# Designing an antibody against a clostridial NADH dehydrogenase

Target, NADH dehydrogenase from Clostridia (possibly one domain): MDVLVCIGSSCHVRGSYEIMNNLKAMITEKDLDSQVQVKVAFCLGYCKAGVTIKVDEQLVTGVTKENLTEVFDEYVLKKVD

Starting antibody Fv: VH: EVQLVESGGGLVQPGGSLRLSCAASGFTISDSLMHWVRQAPGKGLEWVASILPRLGETSYADSVKGRFTISADTSKNTAYLQMNSLRAEDTAVYYCARSDVWYSDTIEFAYWGQGTLVTVSS VL: DIQMTQSPSSLSASVGDRVTITCRASQSIYNALAWYQQKPGKAPKLLIYSASSLQSGVPSRFSGSRSGTDFTLTISSLQPEDFATYYCQQSYGETLTFGQGTKVEIK

Computed backbone of the complex, before any changes:
């Protein structure tokens, strides 16, 4: 499973770095390092309301540090198993 | 004034190694996305690799994966390209380039160095 | 991977002509498209970013537009200094890809 985090968002660049670091921490906490890889994407579109990520083929927009746990549970944990 | 100065190009045999440097001034590379873009003689532009120095995140073109390594030393404000297992098709002018990630939703090469020539020939 | 098909590969035009160059993406890249000018022996120069935004210091005779996956660079009135090769570049996803280039020659 690849999780791409967009870094081209002009007003969300600082948020992208935090999102990326928190995703990596969650993956390690759940012992998923061998199954899930977090990578950079240059642009994913839709970068106006929050960070856009891509979980394999699925775009997830509006990602923030406040909703990241819900995003992780729904799009990463549910699909690993 | 932003400046990017490449160095380390030269003649090398196939299978050899070479390390390129990109010395940056007028900005701090930890606030940018840094790239290498190459151009074979008489040919078009090819993106090679990128690094986000603040996080150490890297990306590579398929043509160089496993052979080339991009890195950054923020204390020297310098990006590097380590090129191993060089092939004749790696012969090109190698440009260092910079993208500003604060003011654009897309990634483009707004600043370029002068380029350094790498020739891979037996 | 995303391929950028640029056309034409070359063209000849007179000073004052309107020139158009097209890039087609192999998939949707939204507005993640830039245009560059390169003169012989020089590094490329950014002209247009985000499909249609004019880079600072670039003459207003240059413009970019998007229709779906088709992108166009337009030079409204070609000048002698516009003799160069032009490239498009996409930035969607994990890779950056250039078109093959278009050489513009002055008649």
């Amino acid at each position: 499973m690849d999780v791409l985090v967009c870094i081209g968002s002009s007003c969300h660049v600082r948020g992208s770095y935090e999102i990326m670091n928190n995703l990596k921490a969650m993956i390690t906490e759940k012992d998923l390092d061998s199954q899930v890889q977090v990578k950079v994407a240059f642009c994913l579109g839709y970068c106006k309301a929050g960070v856009t990520i891509k979980v394999d083929e699925q775009l997830v927009t509006g990602v923030t540090k406040e909703n990241l746990t819900e995003v992780f549970d729904e799009y990463v944990l549910k699909k690993v198993d | 004034e932003v400046q990017l100065v490449e160095s380390g190009g030269g003649l090398v045999q196939p299978g050899g190694s070479l390390r390129l440097s990109c010395a940056a001034s007028g900005f701090t590379i930890s606030d940018s996305l840094m790239h290498w873009v190459r151009q074979a003689p008489g040919k078009g532009l090819e993106w090679v690799a990128s690094i986000l120095p603040r996080l150490g995140e890297t990306s590579y073109a398929d043509s160089v994966k496993g052979r080339f390594t991009i890195s950054a030393d923020t204390s020297k404000n310098t990006a590097y390209l380590q090129m191993n297992s060089l092939r004749a098709e790696d012969t090109a002018v190698y440009y260092c380039a910079r993208s500003d990630v604060w003011y654009s939703d897309t990634i483009e090469f707004a600043y370029w160095g002068q380029g350094t020539l790498v020739t891979v020939s037996s | 991977d995303i391929q950028m098909t640029q056309s034409p590969s070359s063209l000849s035009a007179s000073v004052g002509d309107r020139v158009t160059i097209t890039c087609r993406a192999s998939q949707s890249i939204y507005n993640a498209l830039a245009w560059y000018q390169q003169k012989p022996g020089k590094a490329p120069k950014l002209l247009i970013y985000s499909a249609s935004s004019l880079q600072s210091g670039v003459p207003s005779r240059f413009s970019g537009s998007r229709s779906g996956t088709d992108f166009t660079l337009t030079i409204s009135s070609l000048q002698p200094e516009d003799f160069a090769t032009y490239y498009c570049q996409q930035s969607y996803g994990e890779t950056l890809t250039f078109g093959q280039g278009t050489k513009v020659e002055i008649k």

The site spans target Ile7 through Val13, a helical face bearing Tyr17, Met20 and Lys24, and a strand and loop around Phe42. Numbering runs sequentially along each chain. All structures and binding effects are computed, not measured. Each variant modifies the template, the best design so far, and only an improvement replaces it.

## Variant 1

Heavy-chain Asp105 hydrogen-bonds to target Gly8 and Ser10, light-chain Tyr30 touches target Gly45 and Tyr46, and light-chain Gly93 pairs backbones with target Phe42 and Cys43. What do p.Asp105Met, p.Tyr30Leu and p.Gly93Phe do?

Together they are predicted to be very harmful. No reliable binding arrangement emerges, perhaps because methionine loses hydrogen bonds or phenylalanine crowds the paired backbones.

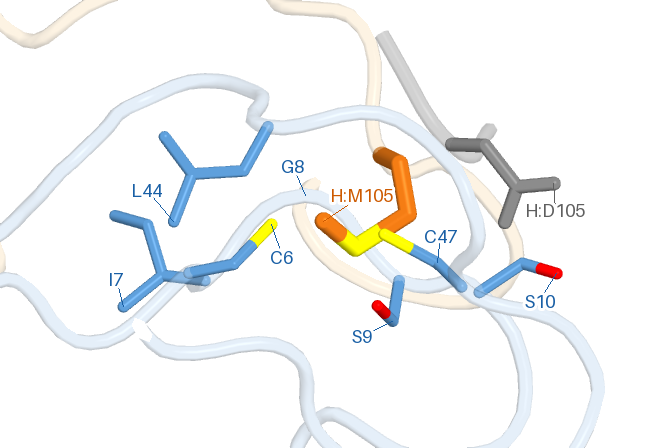
Heavy-chain p.Asp105Met on the template's pose, old side chain gray and new orange, with target residues including Gly8 and Ser10 blue. In every panel, a dashed line is a polar contact in that particular model; the description keeps to bonds found in a majority of the models.

## Variant 2

Light-chain Leu96 rests against target Phe42. How does p.Leu96Phe fare?

It is predicted to be harmful. The new ring still meets Phe42, but heavy-chain Trp47 no longer does, suggesting limited room.

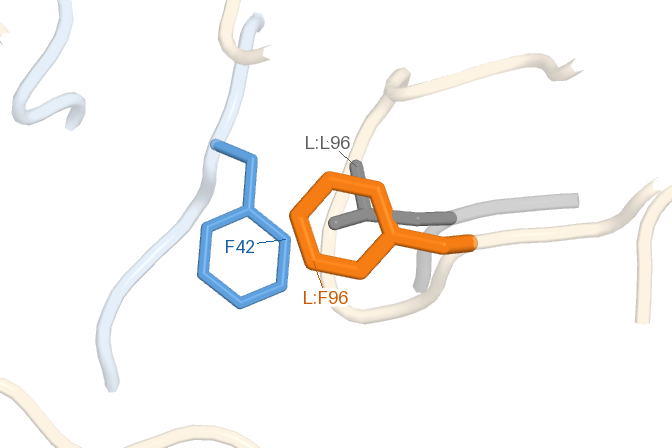
Light-chain p.Leu96Phe beside target Phe42.

## Variant 3

What about heavy-chain p.Asp105Arg with light-chain p.Tyr30Trp and p.Gly93Asp, where the originals contact target Gly8/Ser10, Gly45/Tyr46 and Phe42/Cys43, respectively?

This set is predicted to be very harmful. The antibody cannot be placed confidently; added bulk or altered charge could be responsible.

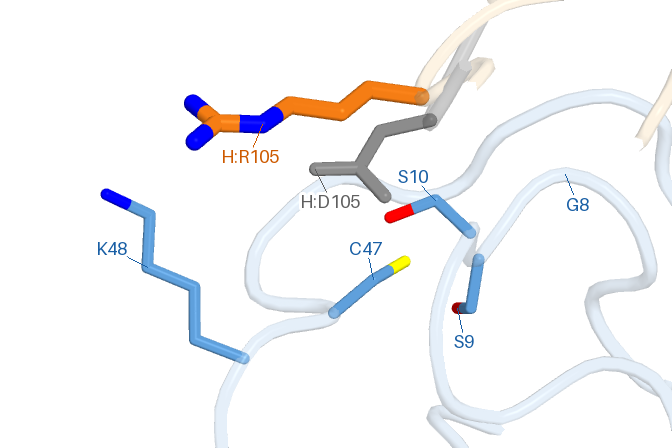
Heavy-chain p.Asp105Arg on the template's pose, near target Gly8 through Ser10.

## Variant 4

Heavy-chain Ser50 touches target Phe42, and heavy-chain Leu52 touches target Ile7 and Tyr17. What follows from p.Ser50Leu and p.Leu52Val?

The pair is predicted to be harmful. Leu50 keeps Phe42, while Val52 trades Ile7 for target Val40. Heavy-chain Trp47 again loses Phe42, possibly through crowding.

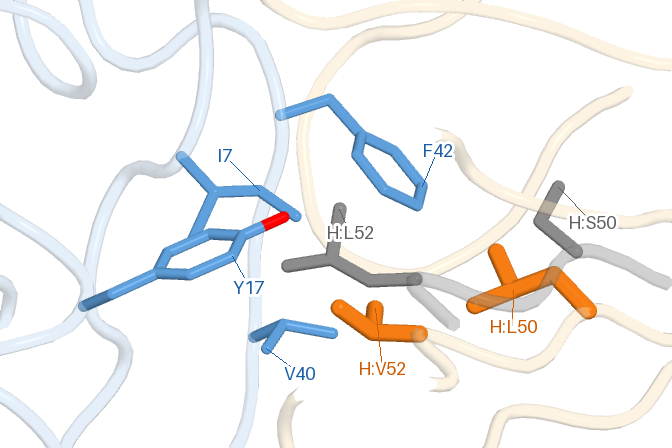
Heavy-chain p.Ser50Leu and p.Leu52Val with target Ile7, Tyr17, Val40 and Phe42.

## Variant 5

Light-chain Tyr92 lies against target Cys43 and Leu44. What does p.Tyr92Gln do?

This mutation alone is predicted to be very harmful. No dependable complex emerges, suggesting that this target loop needs the ring's broad surface.

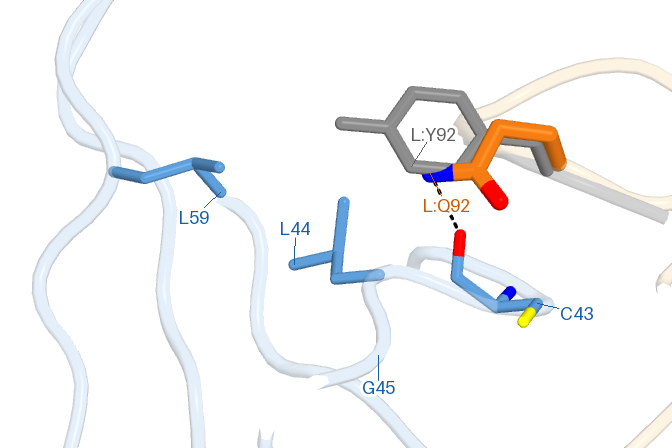
Light-chain p.Tyr92Gln near target Cys43 and Leu44.

## Variant 6

Heavy-chain Asp105 bonds to target Gly8 and Ser10, while heavy-chain Ile107 and light-chain Leu96 touch target Phe42. How do p.Asp105Asn, p.Ile107Thr and p.Leu96Lys fare?

They are predicted to be very harmful, leaving the binding geometry uncertain. Burying polar or charged groups against phenylalanine is one plausible cost.

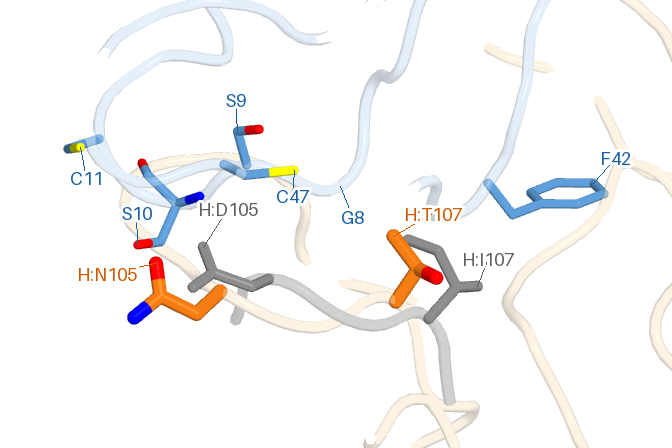
Heavy-chain p.Asp105Asn and p.Ile107Thr on the template's pose, with target Ser10 and Phe42.

## Variant 7

Light-chain Tyr30 touches target Gly45 and Tyr46; light-chain Glu94 touches target Leu4 and salt-bridges to target Lys39. What happens with p.Tyr30Gln and p.Glu94Arg?

The combination is predicted to be very harmful. No trustworthy placement results. Arginine may repel Lys39, though the lost ring could also matter.

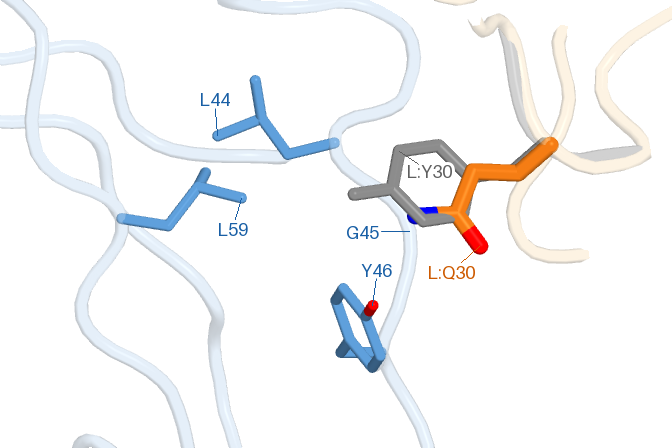
Light-chain p.Tyr30Gln on the template's pose, near target Gly45 and Tyr46.

## Variant 8

Heavy-chain Leu33 contacts target Ile7 and Phe42; heavy-chain Glu57 contacts target Met20 and Val40 and salt-bridges to Lys24. What do p.Leu33Phe and p.Glu57Met bring?

Their joint effect is predicted to be harmful. Phe33 keeps both partners, Met57 keeps only Val40, and heavy-chain Leu52 loses target Tyr17. Either mutation might disturb the packing.

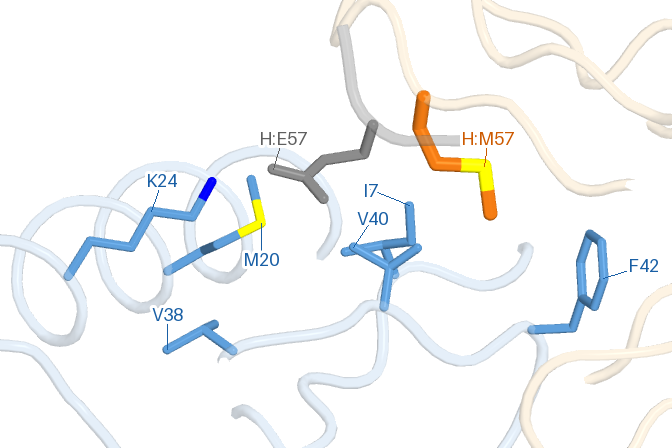
Heavy-chain p.Glu57Met with target Met20, Lys24 and Val40.

## Variant 9

Light-chain Ser91 pairs backbones with target Cys43, and light-chain Thr95 grazes target Phe42. What about p.Ser91Asn with p.Thr95Asp?

These are predicted to be very harmful. No reliable complex is available to explain why.

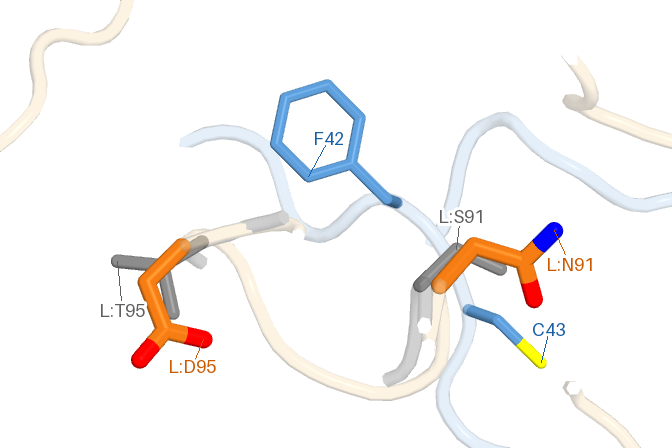
Light-chain p.Ser91Asn and p.Thr95Asp on the template's pose, with target Phe42 and Cys43.

## Variant 10

Heavy-chain Leu52 touches target Ile7 and Tyr17, heavy-chain Ser104 skims target Gly8 through Ser10, and light-chain Gly93 bonds to target Phe42 and Cys43. How do p.Leu52Phe, p.Ser104Asn and p.Gly93Val fare?

The trio is predicted to be very harmful. Placement becomes uncertain, and since each residue grows, crowding is plausible.

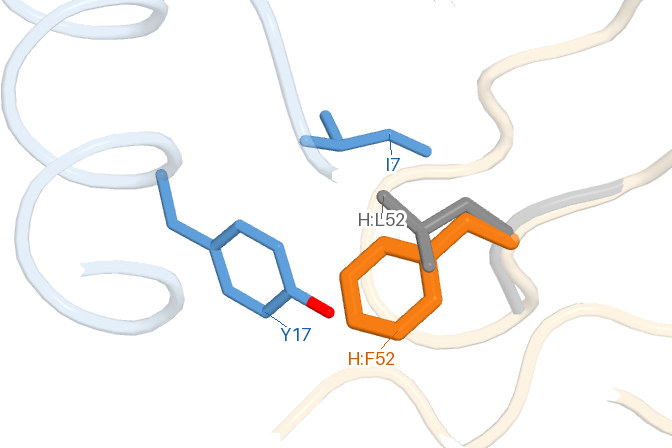
Heavy-chain p.Leu52Phe on the template's pose, with target Ile7 and Tyr17.

## Variant 11

Heavy-chain Ser59 touches target Phe42. What does p.Ser59Asn do?

It is predicted to be helpful and joins the template. Asparagine keeps that contact and hydrogen-bonds to the target Val40 backbone, probably thanks to its longer reach.

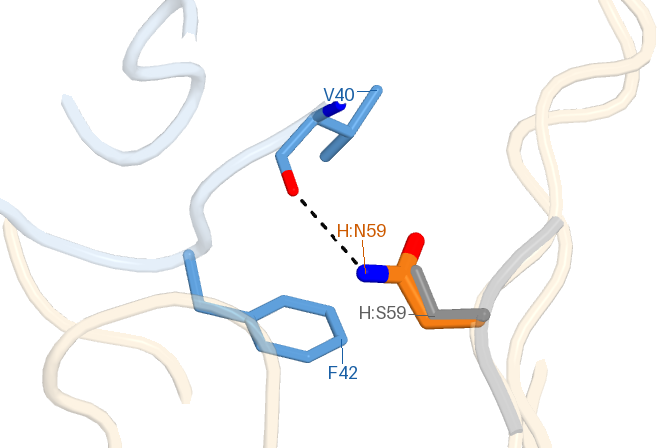
Heavy-chain p.Ser59Asn with target Val40 and Phe42.

## Variant 12

Heavy-chain Val101 touches target Val13, while light-chain Tyr92 and Gly93 hold target Phe42 through Leu44. What follows from p.Val101Ile, p.Tyr92Phe and p.Gly93Ser?

Though conservative, the set is predicted to be very harmful, with no convincing binding arrangement. Every variant replacing Gly93 has fared similarly, hinting that backbone pairing needs glycine, but none isolates it.

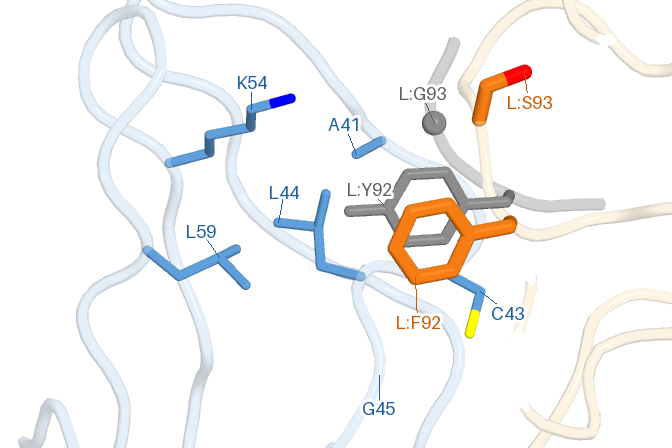
Light-chain p.Tyr92Phe and p.Gly93Ser on the template's pose, near target Cys43 and Leu44.

## Variant 13

Heavy-chain Leu55 contacts target Tyr17, and heavy-chain Thr106 brushes target Gly8 and Cys43. What happens with p.Leu55Phe and p.Thr106Asp?

This pair is predicted to be harmful. Phe55 adds target Met20 and Asn21, while Asp106 has no stable partner. The contacts alone do not explain the decline.

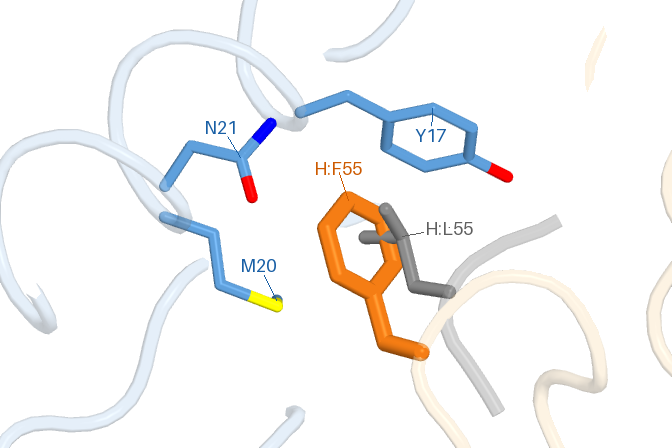
Heavy-chain p.Leu55Phe with target Tyr17, Met20 and Asn21.

## Variant 14

Heavy-chain Leu33 meets target Ile7 and Phe42; heavy-chain Glu57 meets target Met20, Lys24 and Val40. What if p.Leu33Ile accompanies p.Glu57Met?

The combination is predicted to be helpful, and both mutations carry forward. Ile33 keeps only Ile7. Met57 gives up the salt bridge but lies against target Met20, Lys24, Lys39 and Val40, and heavy-chain Leu52 gains Val40. Compared with variant 8's phenylalanine, isoleucine may let methionine settle better, although the template now also carries heavy-chain Asn59.

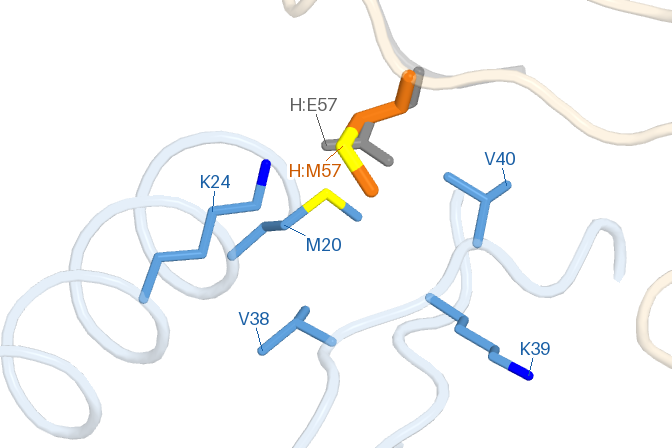
Heavy-chain p.Glu57Met with target Met20, Lys24, Lys39 and Val40.

## Variant 15

Heavy-chain Asp105 now bonds to target Ser9 and Ser10, heavy-chain Ile107 touches target Phe42, and light-chain Tyr92 covers target Cys43 and Leu44. How do p.Asp105Gly, p.Ile107Met and p.Tyr92Lys fare?

They are predicted to be very harmful. Met107 retains Phe42, but Gly105 and Lys92 make only glancing contacts, probably loosening both patches.

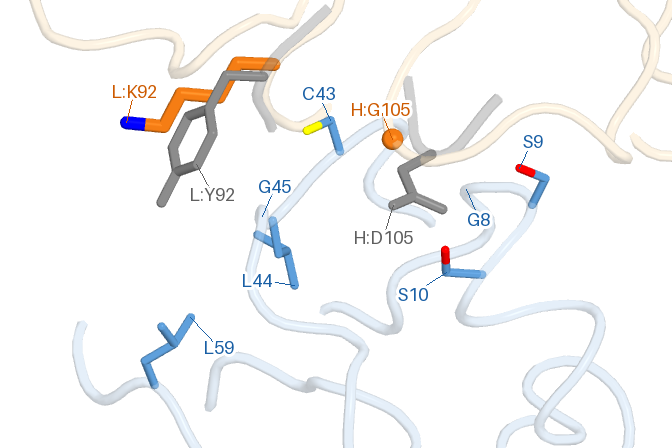
Heavy-chain p.Asp105Gly and light-chain p.Tyr92Lys with target Ser9, Ser10, Cys43 and Leu44.

## Variant 16

Heavy-chain Met57 contacts target Met20, Lys24, Lys39 and Val40. What does p.Met57Asn do?

The swap is predicted to be harmful. Asparagine hydrogen-bonds to Lys24 and keeps Val40 but loses the others, suggesting that extended nonpolar packing matters more here.

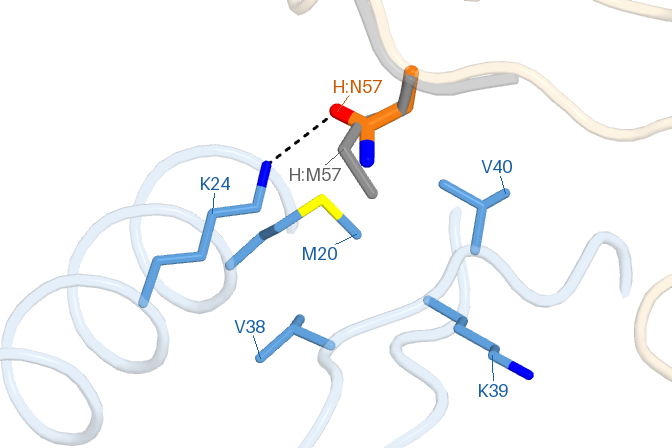
Heavy-chain p.Met57Asn with target Met20, Lys24, Lys39 and Val40.

## Variant 17

Heavy-chain Val101 now touches target His12, heavy-chain Trp102 touches target His12 and Val13, and heavy-chain Tyr103 grazes target Ser9. What about p.Val101Gln, p.Trp102Tyr and p.Tyr103Lys?

Together they are predicted to be helpful, and all enter the template. The old contacts persist, while Gln101 hydrogen-bonds to target Tyr17 and the Ile7 backbone, and Tyr102 to His12. These bonds plausibly explain the gain, though no mutation is tested alone.

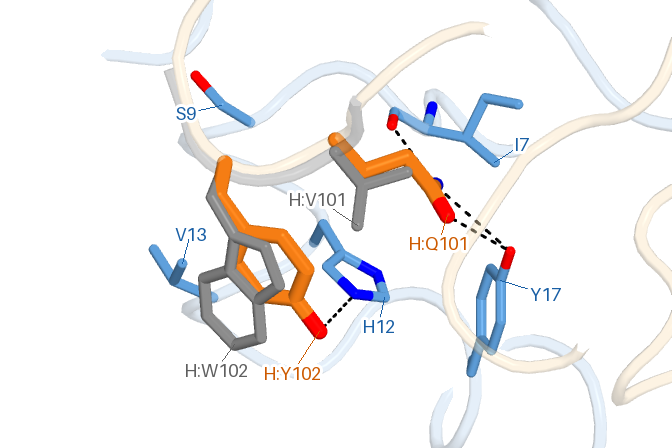
Heavy-chain p.Val101Gln and p.Trp102Tyr with target Ile7, His12, Val13 and Tyr17.

## Variant 18

Heavy-chain Leu55 touches target Tyr17 and Met20, heavy-chain Asp105 bonds to target Ser9 and Ser10, and light-chain Tyr92 covers target Cys43 and Leu44. What do p.Leu55Ile, p.Asp105Ser and p.Tyr92Asp bring?

The result is predicted to be very harmful. Ile55 keeps its partners, but Ser105 retains only a backbone bond to Ser9, Asp92 scarcely reaches the target, and light-chain Glu94 loses its salt bridge. These losses probably add up.

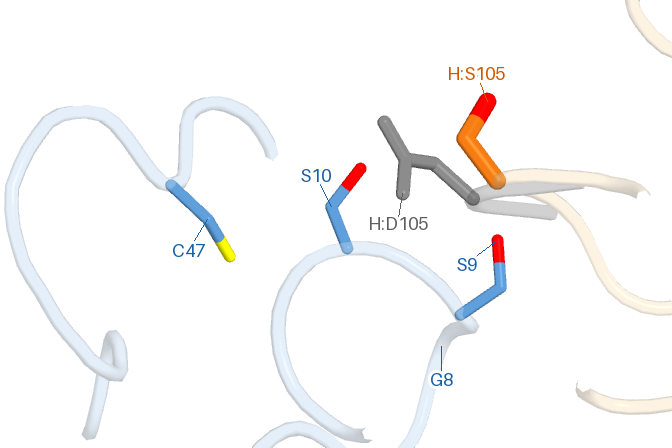
Heavy-chain p.Asp105Ser near target Ser9 and Ser10.

## What the predictions favor

Variant 17 is the best design, predicted to be far better than the start. It carries heavy-chain p.Leu33Ile, p.Glu57Met, p.Ser59Asn, p.Val101Gln, p.Trp102Tyr and p.Tyr103Lys.

Final sequence: VH: EVQLVESGGGLVQPGGSLRLSCAASGFTISDSIMHWVRQAPGKGLEWVASILPRLGMTNYADSVKGRFTISADTSKNTAYLQMNSLRAEDTAVYYCARSDQYKSDTIEFAYWGQGTLVTVSS VL: DIQMTQSPSSLSASVGDRVTITCRASQSIYNALAWYQQKPGKAPKLLIYSASSLQSGVPSRFSGSRSGTDFTLTISSLQPEDFATYYCQQSYGETLTFGQGTKVEIK

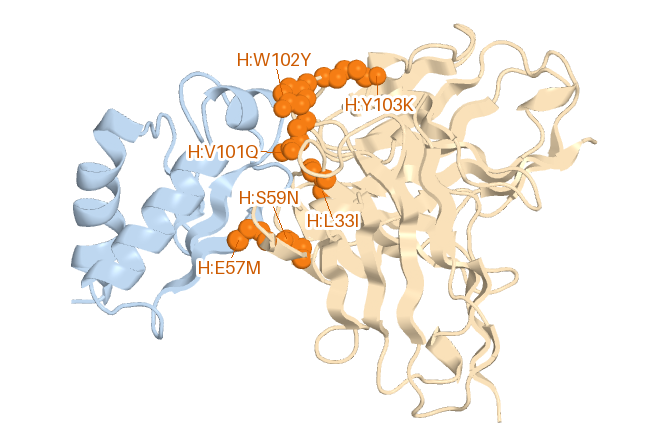
The final complex, target pale blue and antibody pale orange, with mutated side chains as orange spheres.

Around target Phe42, the predictions favor a nonpolar surround of heavy-chain Trp47 and Ile107 and light-chain Leu96. Along the adjoining loop, they favor light-chain Tyr92 for packing and small light-chain Ser91 and Gly93 for backbone pairing, with light-chain Glu94 facing target Lys39.

On the heavy chain, they favor flexible, nonpolar Met57 together with Ile33, plus hydrogen-bonding side chains: Asn59 for the target Val40 backbone, Gln101 and Tyr102 for target Ile7, Tyr17 and His12, and Asp105 for target Ser9 and Ser10.

Single mutations support the choices at heavy-chain 57 and 59 and light-chain 92 and 96; the rest is inferred from combinations and contacts. The predictions disfavor extra bulk or charge around target Phe42, replacing light-chain Tyr92 or Gly93, and giving up the hydrogen bonds of heavy-chain Asp105.